A nanobody against the sulfur carrier protein CysO

The surface of CysO that this nanobody covers is a patch of mostly nonpolar strand residues, bordered by a short helix, a few acidic side chains and the C-terminal tail. The target is the sulfur carrier protein from Pirellulaceae, and the sequence used may represent a single domain. Every structure and every verdict on binding here is predicted, and none has been measured.

Target sequence: MNVIIPTSLRQHTGGLGIVDVQGLCVDEALLSLVESHPALKPQLLDASGDILSHVNVFVNDTNARDMDAGATPLAESDEILLVPAIAGG

Starting nanobody: QVQLVESGGGLVQAGGSLRLSCAASGSISSRDLVGWYRQAPGKQRELVAAIIGDGPIGYADSVKGRFTISRDNAKNTVYLQMNSLKPGDTAVYYCNLEPLTASDLGDYWGQGTQVTVSS

This is the structural model for those sequences.
Amino acid sequence: MNVIIPTSLRQHTGGLGIVDVQGLCVDEALLSLVESHPALKPQLLDASGDILSHVNVFVNDTNARDMDAGATPLAESDEILLVPAIAGG
Amino acid sequence: QVQLVESGGGLVQAGGSLRLSCAASGSISSRDLVGWYRQAPGKQRELVAAIIGDGPIGYADSVKGRFTISRDNAKNTVYLQMNSLKPGDTAVYYCNLEPLTASDLGDYWGQGTQVTVSS
């Protein structure tokens, strides 16, 4: 499935706006993503590997927090959208 | 191509309120990421508030509790309600929109609207 990267994060993907990932749930997809693009890891995950509280992960049009969060199941046709919320900035 | 027009800026006394509008030239999708940014002279542009889908996704600490971002999809417009304004809120305010689709990965900016808060 595809992860759509907002412009604020593209400096960490070498400018890519879409990255293909694999995973059966949101947590696995994000691990696949940061494995391919390690510079994204501190932008998305804390030291324990959990999704940072100021990062929004949308599966299609629904925030994963309103579903099963990192355990939210994914299908191949799903799109993941990463939206960092405003954090200290 | 999306074109954005900001309005609602102006001169206001401290403690006052302003409502900024960002009107898009086409339909705004619920999926569009829309942010309000501001830039004061000599400072870097900073993200103030952002909205996607059903509601706001964040506010800068400096504006929490005072500013509210909202959208009216029927009018293709995103708003920033600014209450309890302070002189430190003086800046040019910009609207940014990202469609975030495979067919359009760009971002779009308005020309900005000046907000000046006098003491």
């Amino acid at each position: 499935m595809n992860v759509i990267i907002p412009t604020s994060l593209r400096q960490h993907t070498g400018g890519l706006g879409i990255v293909d990932v694999q995973g059966l749930c949101v947590d696995e997809a994000l691990l696949s993503l940061v494995e391919s693009h390690p510079a994204l890891k501190p932008q998305l995950l804390d030291a324990s590997g959990d999704i940072l509280s100021h990062v929004n992960v949308f599966v299609n049009d629904t925030n994963a927090r309103d579903m099963d969060a990192g355990a939210t199941p994914l299908a191949e046709s799903d799109e993941i959208l990463l939206v960092p919320a405003i954090a200290g900035g | 191509q999306v074109q954005l027009v900001e309005s609602g800026g102006g001169l206001v006394q401290a403690g006052g309120s302003l409502r900024l509008s960002c009107a898009a030239s086409g339909s705004i999708s619920s999926r569009d990421l829309v942010g309000w940014y501001r830039q004061a002279p000599g400072k870097q542009r900073e993200l103030v508030a952002a909205i996607i889908g059903d509601g706001p996704i964040g506010y800068a600490d400096s504006v929490k509790g005072r500013f509210t971002i909202s959208r009216d999809n029927a009018k293709n417009t995103v708003y920033l309600q600014m209450n309890s304004l302070k002189p430190g809120d003086t800046a040019v305010y910009y609207c940014n929109l990202e469609p975030l689709t495979a067919s359009d990965l760009g971002d779009y900016w308005g020309q900005g609207t000046q907000v000046t808060v006098s003491s």

Residues are numbered sequentially along each chain, not by an antibody scheme. A script chooses the replacements, all in the binder, and each round is built on and compared with the running best.

Round 1 makes G106P in CDR3, where the glycine has no lasting contact with the target. Computed binding goes down sharply, and the model cannot place the binder reliably. Proline restricts the backbone and removes its amide hydrogen, so the loop may need a shape that glycine allows and proline prevents.

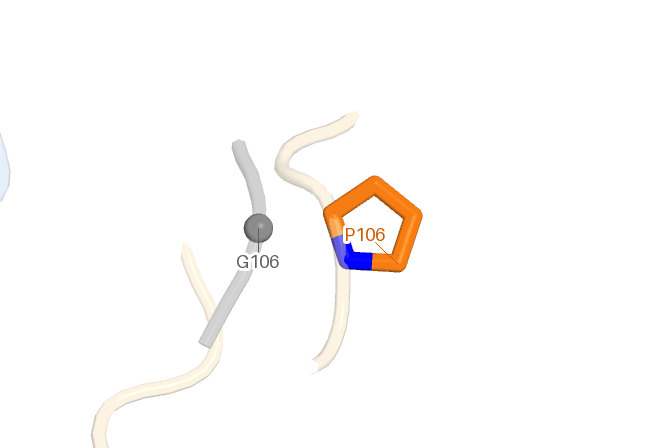
G106P, with no target residue near enough to draw; close-ups show the old side chain in gray, the new in orange and target residues in blue. The close-ups each come from a single predicted structure, whose polar contacts are dashed; the text counts only contacts that most of the models share.

Round 2 tries L33F+T101E+L105I. L33 in CDR1 rests on the target's V83, and T101 grazes its I4. L105 lies against the target's G17 and I18 and shares a backbone hydrogen bond with R10. The variant comes out far behind in the prediction, with no dependable arrangement of the two chains. Isoleucine's branch near the backbone could disturb the fit at 105, but any of the three replacements may be responsible.

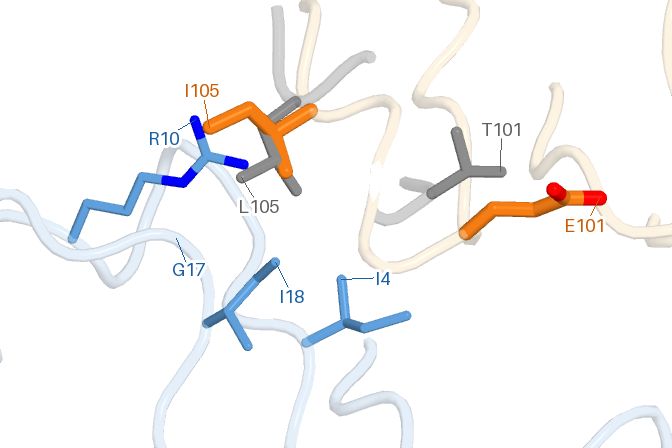
L105I and T101E beside the target's I4, R10, G17 and I18.

Round 3 brings D54E+I57P+L105V. In CDR2, D54 holds no contact and I57 leans on the target's V83, while L105 sits as before. By the model, this design is much less likely to bind, and its position is uncertain. Proline might distort CDR2 and valine might fall short of the target's I18, though the effects cannot be separated.

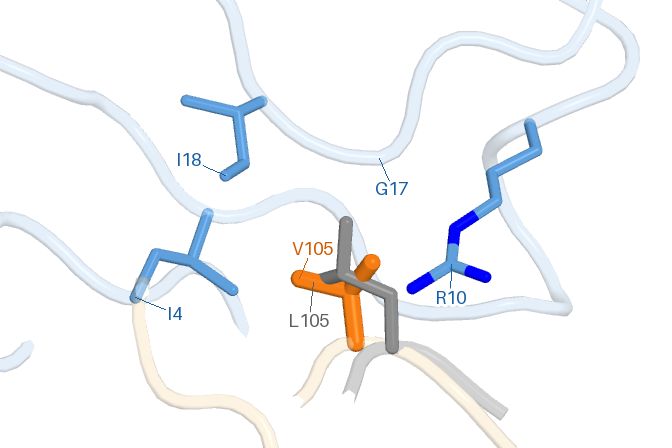
L105V with the target's I4, R10, G17 and I18.

Round 4 makes I57L alone, changing the same neighbor of the target's V83. Computed binding stays about level, and the starting design remains the running best. Leucine also meets V83, which suggests that this nonpolar contact is indifferent to where the side chain branches.

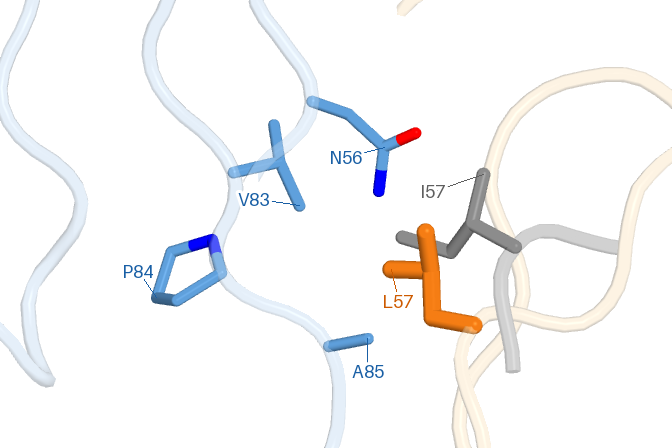
I57L near the target's N56, V83, P84 and A85.

Round 5 combines A50V+L105W+D107V. A50 brushes the target's I86, L105 covers G17 and I18, and D107 rests against T7. The prediction puts this variant far behind and settles on no convincing complex. Tryptophan may be too bulky here. Small and large substitutes for L105 have now fared poorly, but always alongside other replacements.

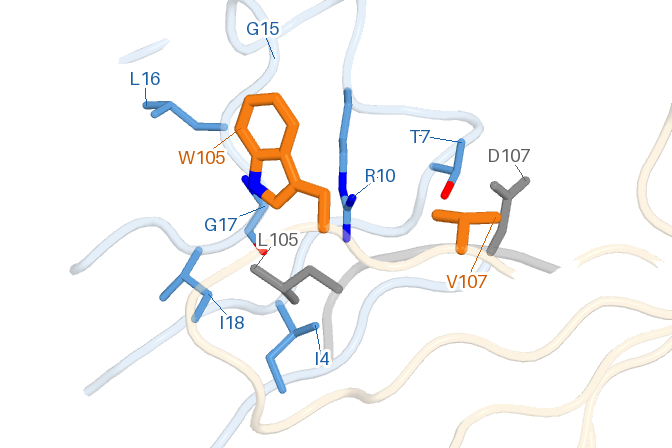
L105W and D107V among target residues including T7, R10, G17 and I18.

Round 6 introduces I52F+I57M+Y59F+A102P. I52 touches the target's F58 and I57 its V83, while Y59 and A102 only skim I86 and I18, respectively. Computed binding goes up, and all four enter the running best. The binder shifts, with F52 spanning the target's F58, L81 and V83. M57 keeps V83 and adds a backbone-to-backbone hydrogen bond with I86, P102 settles against I18, and F59 remains marginal. Fuller coverage of the nonpolar strands is a plausible cause, though no one replacement can claim it.

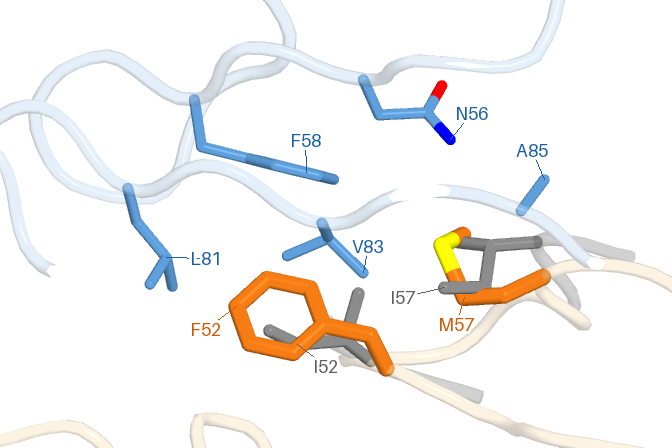
I57M and I52F facing the target's N56, F58, L81, V83 and A85.

Round 7 tests P99S, at a CDR3 position without a steady partner on the target. The design is less likely to bind, by the model, and is set aside. Serine finds no partner either, but the binder moves: its P56 reaches the target's F58, and its E98 meets P6 and forms a salt bridge with R10. These added contacts do not explain the decline, which may reflect a looser loop.

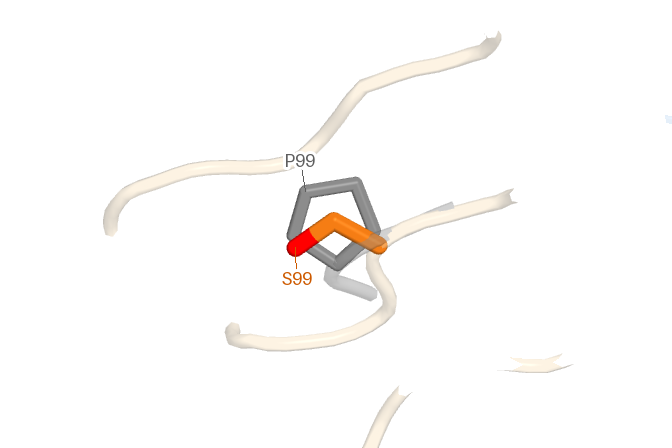
P99S, with no target residue close enough to appear.

Round 8 makes L33Y+G55S+S103E. L33 by now only grazes the target's V83, and the other two residues have no regular contact. This variant comes out ahead in the prediction and becomes the running best. Y33 lies on V83 and hydrogen-bonds to the backbone of the target's P84, while S55 and E103 stay unengaged. The binder shifts again, and its R31 loses a salt bridge to the target's E79. Tyrosine, offering both a ring and a polar group, is the likeliest contributor, although it is not tested alone.

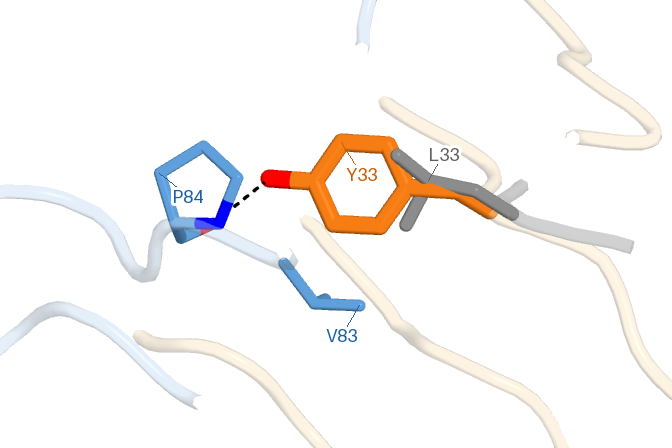
L33Y beside the target's V83 and P84.

Round 9 tries R31F+Y33H+L100Q. R31 is currently paired with the target's D61, Y33 holds V83 and P84, and L100 nestles among I4, P6 and L81. Computed binding goes down steeply, leaving no trustworthy placement. Removing a charge pair, shrinking the ring and putting a polar amide on a nonpolar patch could each do harm.

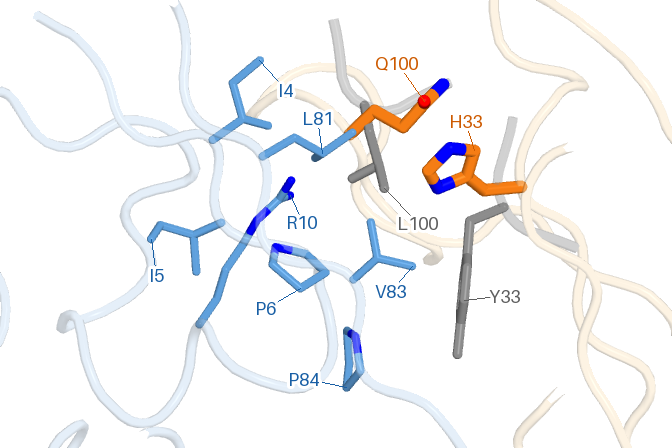
L100Q and Y33H laid onto the earlier design's pose, near target residues including I4, P6, L81, V83 and P84.

Round 10 makes I28L at a CDR1 residue with no stable target contact. The model rates the result more likely to bind, and it is carried forward. Leucine makes no contact either, but the binder's R31 switches from the target's D61 to E79. A subtle adjustment of CDR1 is possible, though the contacts give no clear reason for the gain.

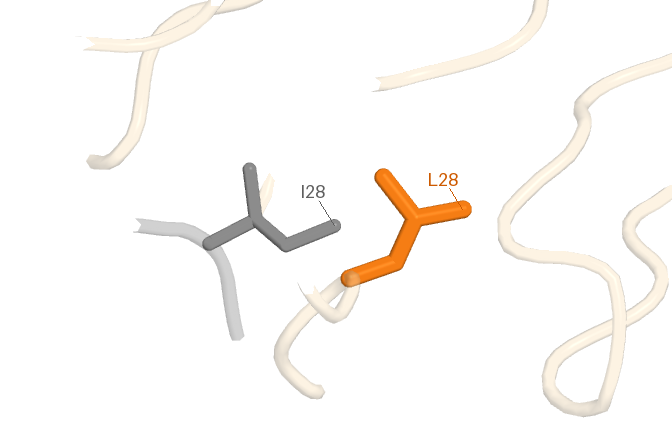
I28L, with the old binder laid onto the new pose and no target residue within drawing range.

Round 11 applies S30L+R31Q+L100P+D107G. S30 is unengaged, R31 pairs with the target's E79, L100 covers I4, P6 and L81, and D107 lightly touches T7. The design falls far behind in the prediction, and where it would sit is unclear. Glutamine cannot keep the salt bridge, and the new proline and glycine may reshape CDR3, so several causes are plausible.

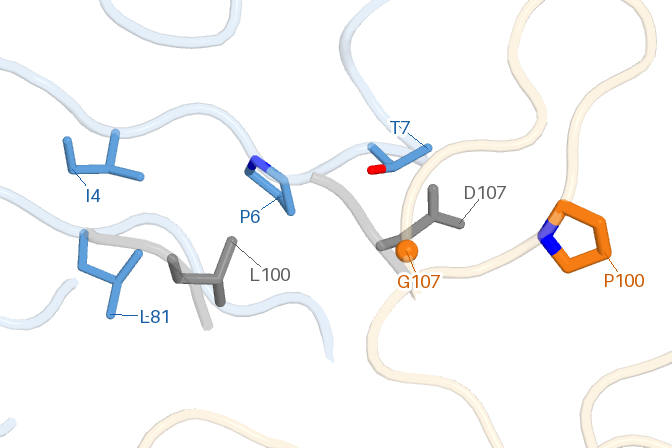
L100P and D107G laid onto the earlier design's pose, with the target's I4, P6, T7 and L81.

Round 12 makes F52L+G58F+L100F+D107N. F52 spans the target's F58, L81 and V83, and L100 its I4, P6 and L81. The binder's G58 and D107 skim I86 and T7, respectively. Computed binding goes down by a wide margin. L52 retains only the target's F58, F100 trades I4 for V83, N107 rests on T7, and the new phenylalanine at 58 finds no partner. M57 moves to the target's N56, losing V83, A85 and the hydrogen bond with I86. That loss of grip near the tail may outweigh new contacts from the binder's E98 to P6 and R10.

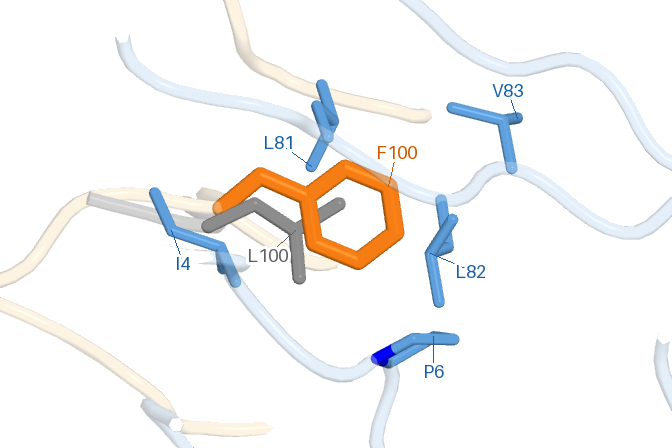
L100F among the target's I4, P6, L81, L82 and V83.

Round 13 tests R31H+F52E+L100V, altering the partner of the target's E79 and both residues that cover its L81. By the model, the variant is far less likely to bind, and no firm binding arrangement emerges. Glutamate at 52 would put a charge against nonpolar strands, probably at a cost, while mostly neutral histidine and shorter valine may add to the loss.

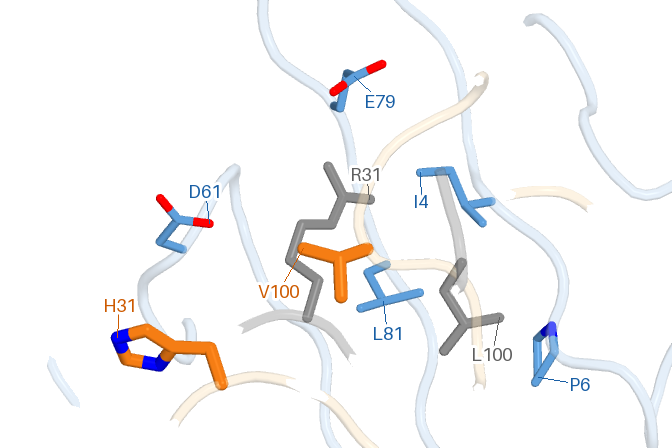
L100V and R31H with the target's I4, P6, D61, E79 and L81.

Round 14 combines Y33T+F52L+L100V, at three residues that together cover the target's I4, P6, F58, L81, V83 and P84. Computed binding goes down heavily, and the model is unsure of the complex. Each new side chain is smaller, so the nonpolar center of the interface is probably left underfilled.

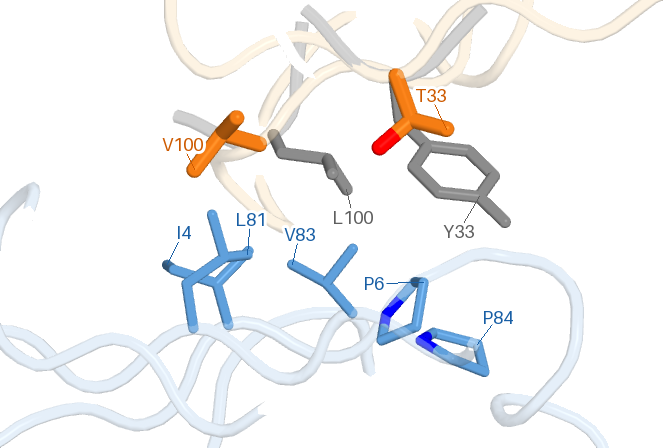
L100V and Y33T laid onto the earlier design's pose, beside the target's I4, P6, L81, V83 and P84.

Round 15 makes F52Y, adding a hydroxyl to the ring that lies across the target's F58, L81 and V83. It comes out behind in the prediction and is not kept. Tyrosine touches the same three residues, so the contacts leave the decline unexplained. Its hydroxyl may give up water without finding a hydrogen-bond partner.

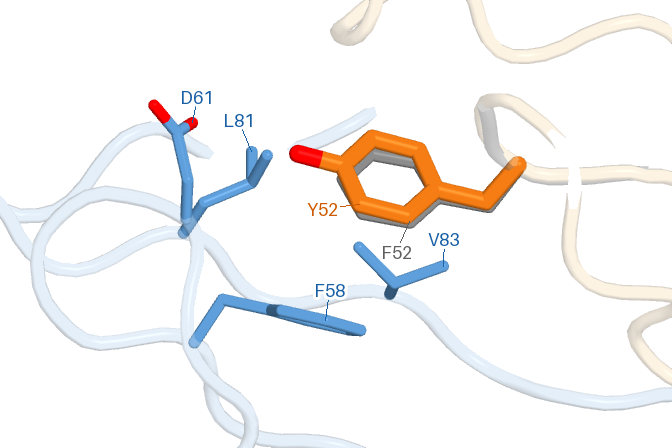
F52Y near the target's F58, D61, L81 and V83.

Round 16 introduces P56T+E98D+P99S. Neither proline has a steady contact, while E98 rests on the target's T7 and hydrogen-bonds to both its side chain and backbone. Computed binding goes up, making this the running best. D98 preserves the T7 contacts, and T56 and S99 make none. The binder's R31 now pairs with both D61 and E79 and touches L81, and Y33 adds a close contact with P84. Meanwhile F52 and L100 release L81, and L105 loses its hydrogen bond with R10. Since P99S alone was unfavorable in an earlier design, its effect may depend on context, or the other replacements may outweigh it.

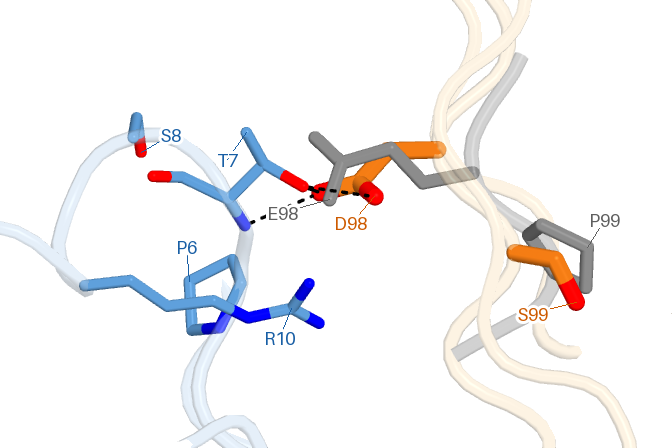
E98D and P99S next to the target's P6, T7, S8 and R10.

Round 17 tries S30E+Y33H+P102F. S30 grazes the target's D61, Y33 engages V83 and P84, and P102 now rests on I4. The design is much less likely to bind, by the model, and docks differently. H33 keeps only V83, while E30 and F102 have no lasting contacts. Losing the P84 hydrogen bond may matter, as may bringing a negative charge toward D61.

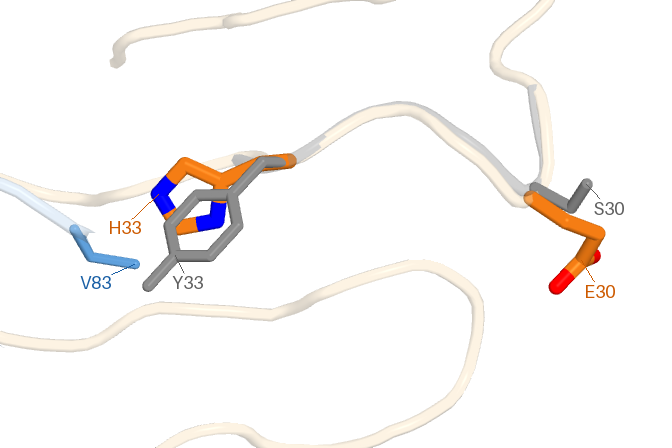
Y33H and S30E, with the old binder laid onto the new pose and the target's V83 drawn.

Round 18 makes Y33A, at the residue that lies on the target's V83 and P84 and hydrogen-bonds to the P84 backbone. The prediction places it far behind. Alanine holds none of these contacts. This single replacement supports an important role for the tyrosine, without separating the ring's share from the hydroxyl's.

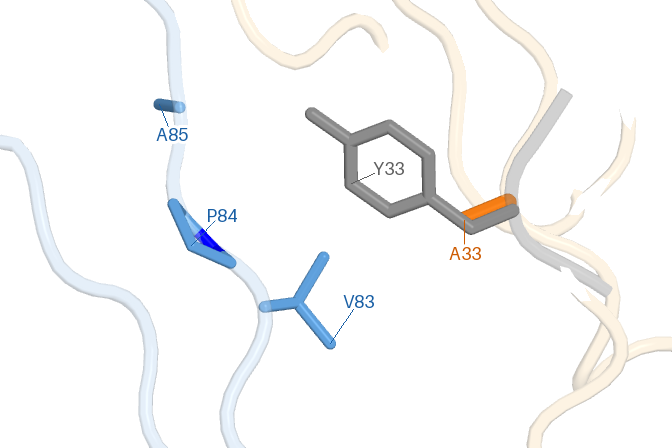
Y33A opposite the target's V83, P84 and A85.

The best design overall is that of round 16, which carries I28L+L33Y+I52F+G55S+P56T+I57M+Y59F+E98D+P99S+A102P+S103E. It comes out far ahead of the start in the prediction, with a confidently modelled interface.

Final nanobody: QVQLVESGGGLVQAGGSLRLSCAASGSLSSRDYVGWYRQAPGKQRELVAAIFGDSTMGFADSVKGRFTISRDNAKNTVYLQMNSLKPGDTAVYYCNLDSLTPEDLGDYWGQGTQVTVSS

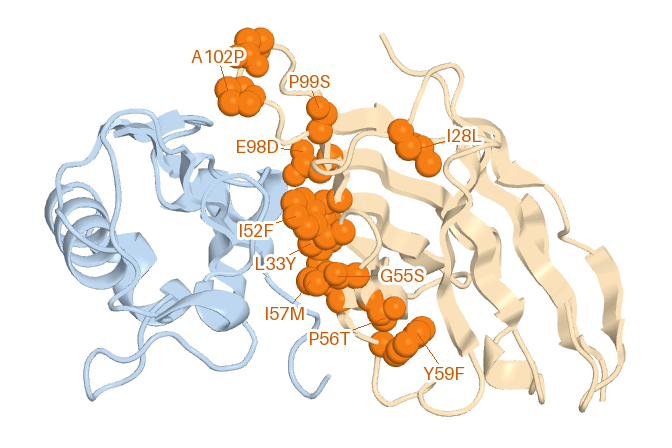
The final complex, with the target in pale blue, the binder in pale orange and side chains that differ from the start as orange spheres.

The predictions favor a binder that covers this target's strands with substantial, largely nonpolar side chains. Tyrosine at 33 suits the target's V83 and the P84 backbone, and phenylalanine at 52 suits its F58 and V83. Methionine at 57 lies along V83 and A85 and bonds through its backbone to I86. In CDR3, leucines at 100 and 105 cover the target's I4 and P6 and its G17 and I18, and P102 adds to I4, though none of these three is changed in isolation.

Around that center, the favored design has arginine at 31 between the target's D61 and E79, and an acidic residue at 98 hydrogen-bonded to T7, which D107 also touches. Framework residues L47 and K64 meet the target's tail at I86 and the G88 backbone. The binder's E103 sits close to the target's like-charged E79, so it should not be assumed to help.

The clearest things the predictions disfavor are alanine at 33, an added hydroxyl at 52 and proline at 106. Combinations that remove R31, shrink or charge residue 52, or replace either CDR3 leucine also fare badly in the model, although the blame there is shared.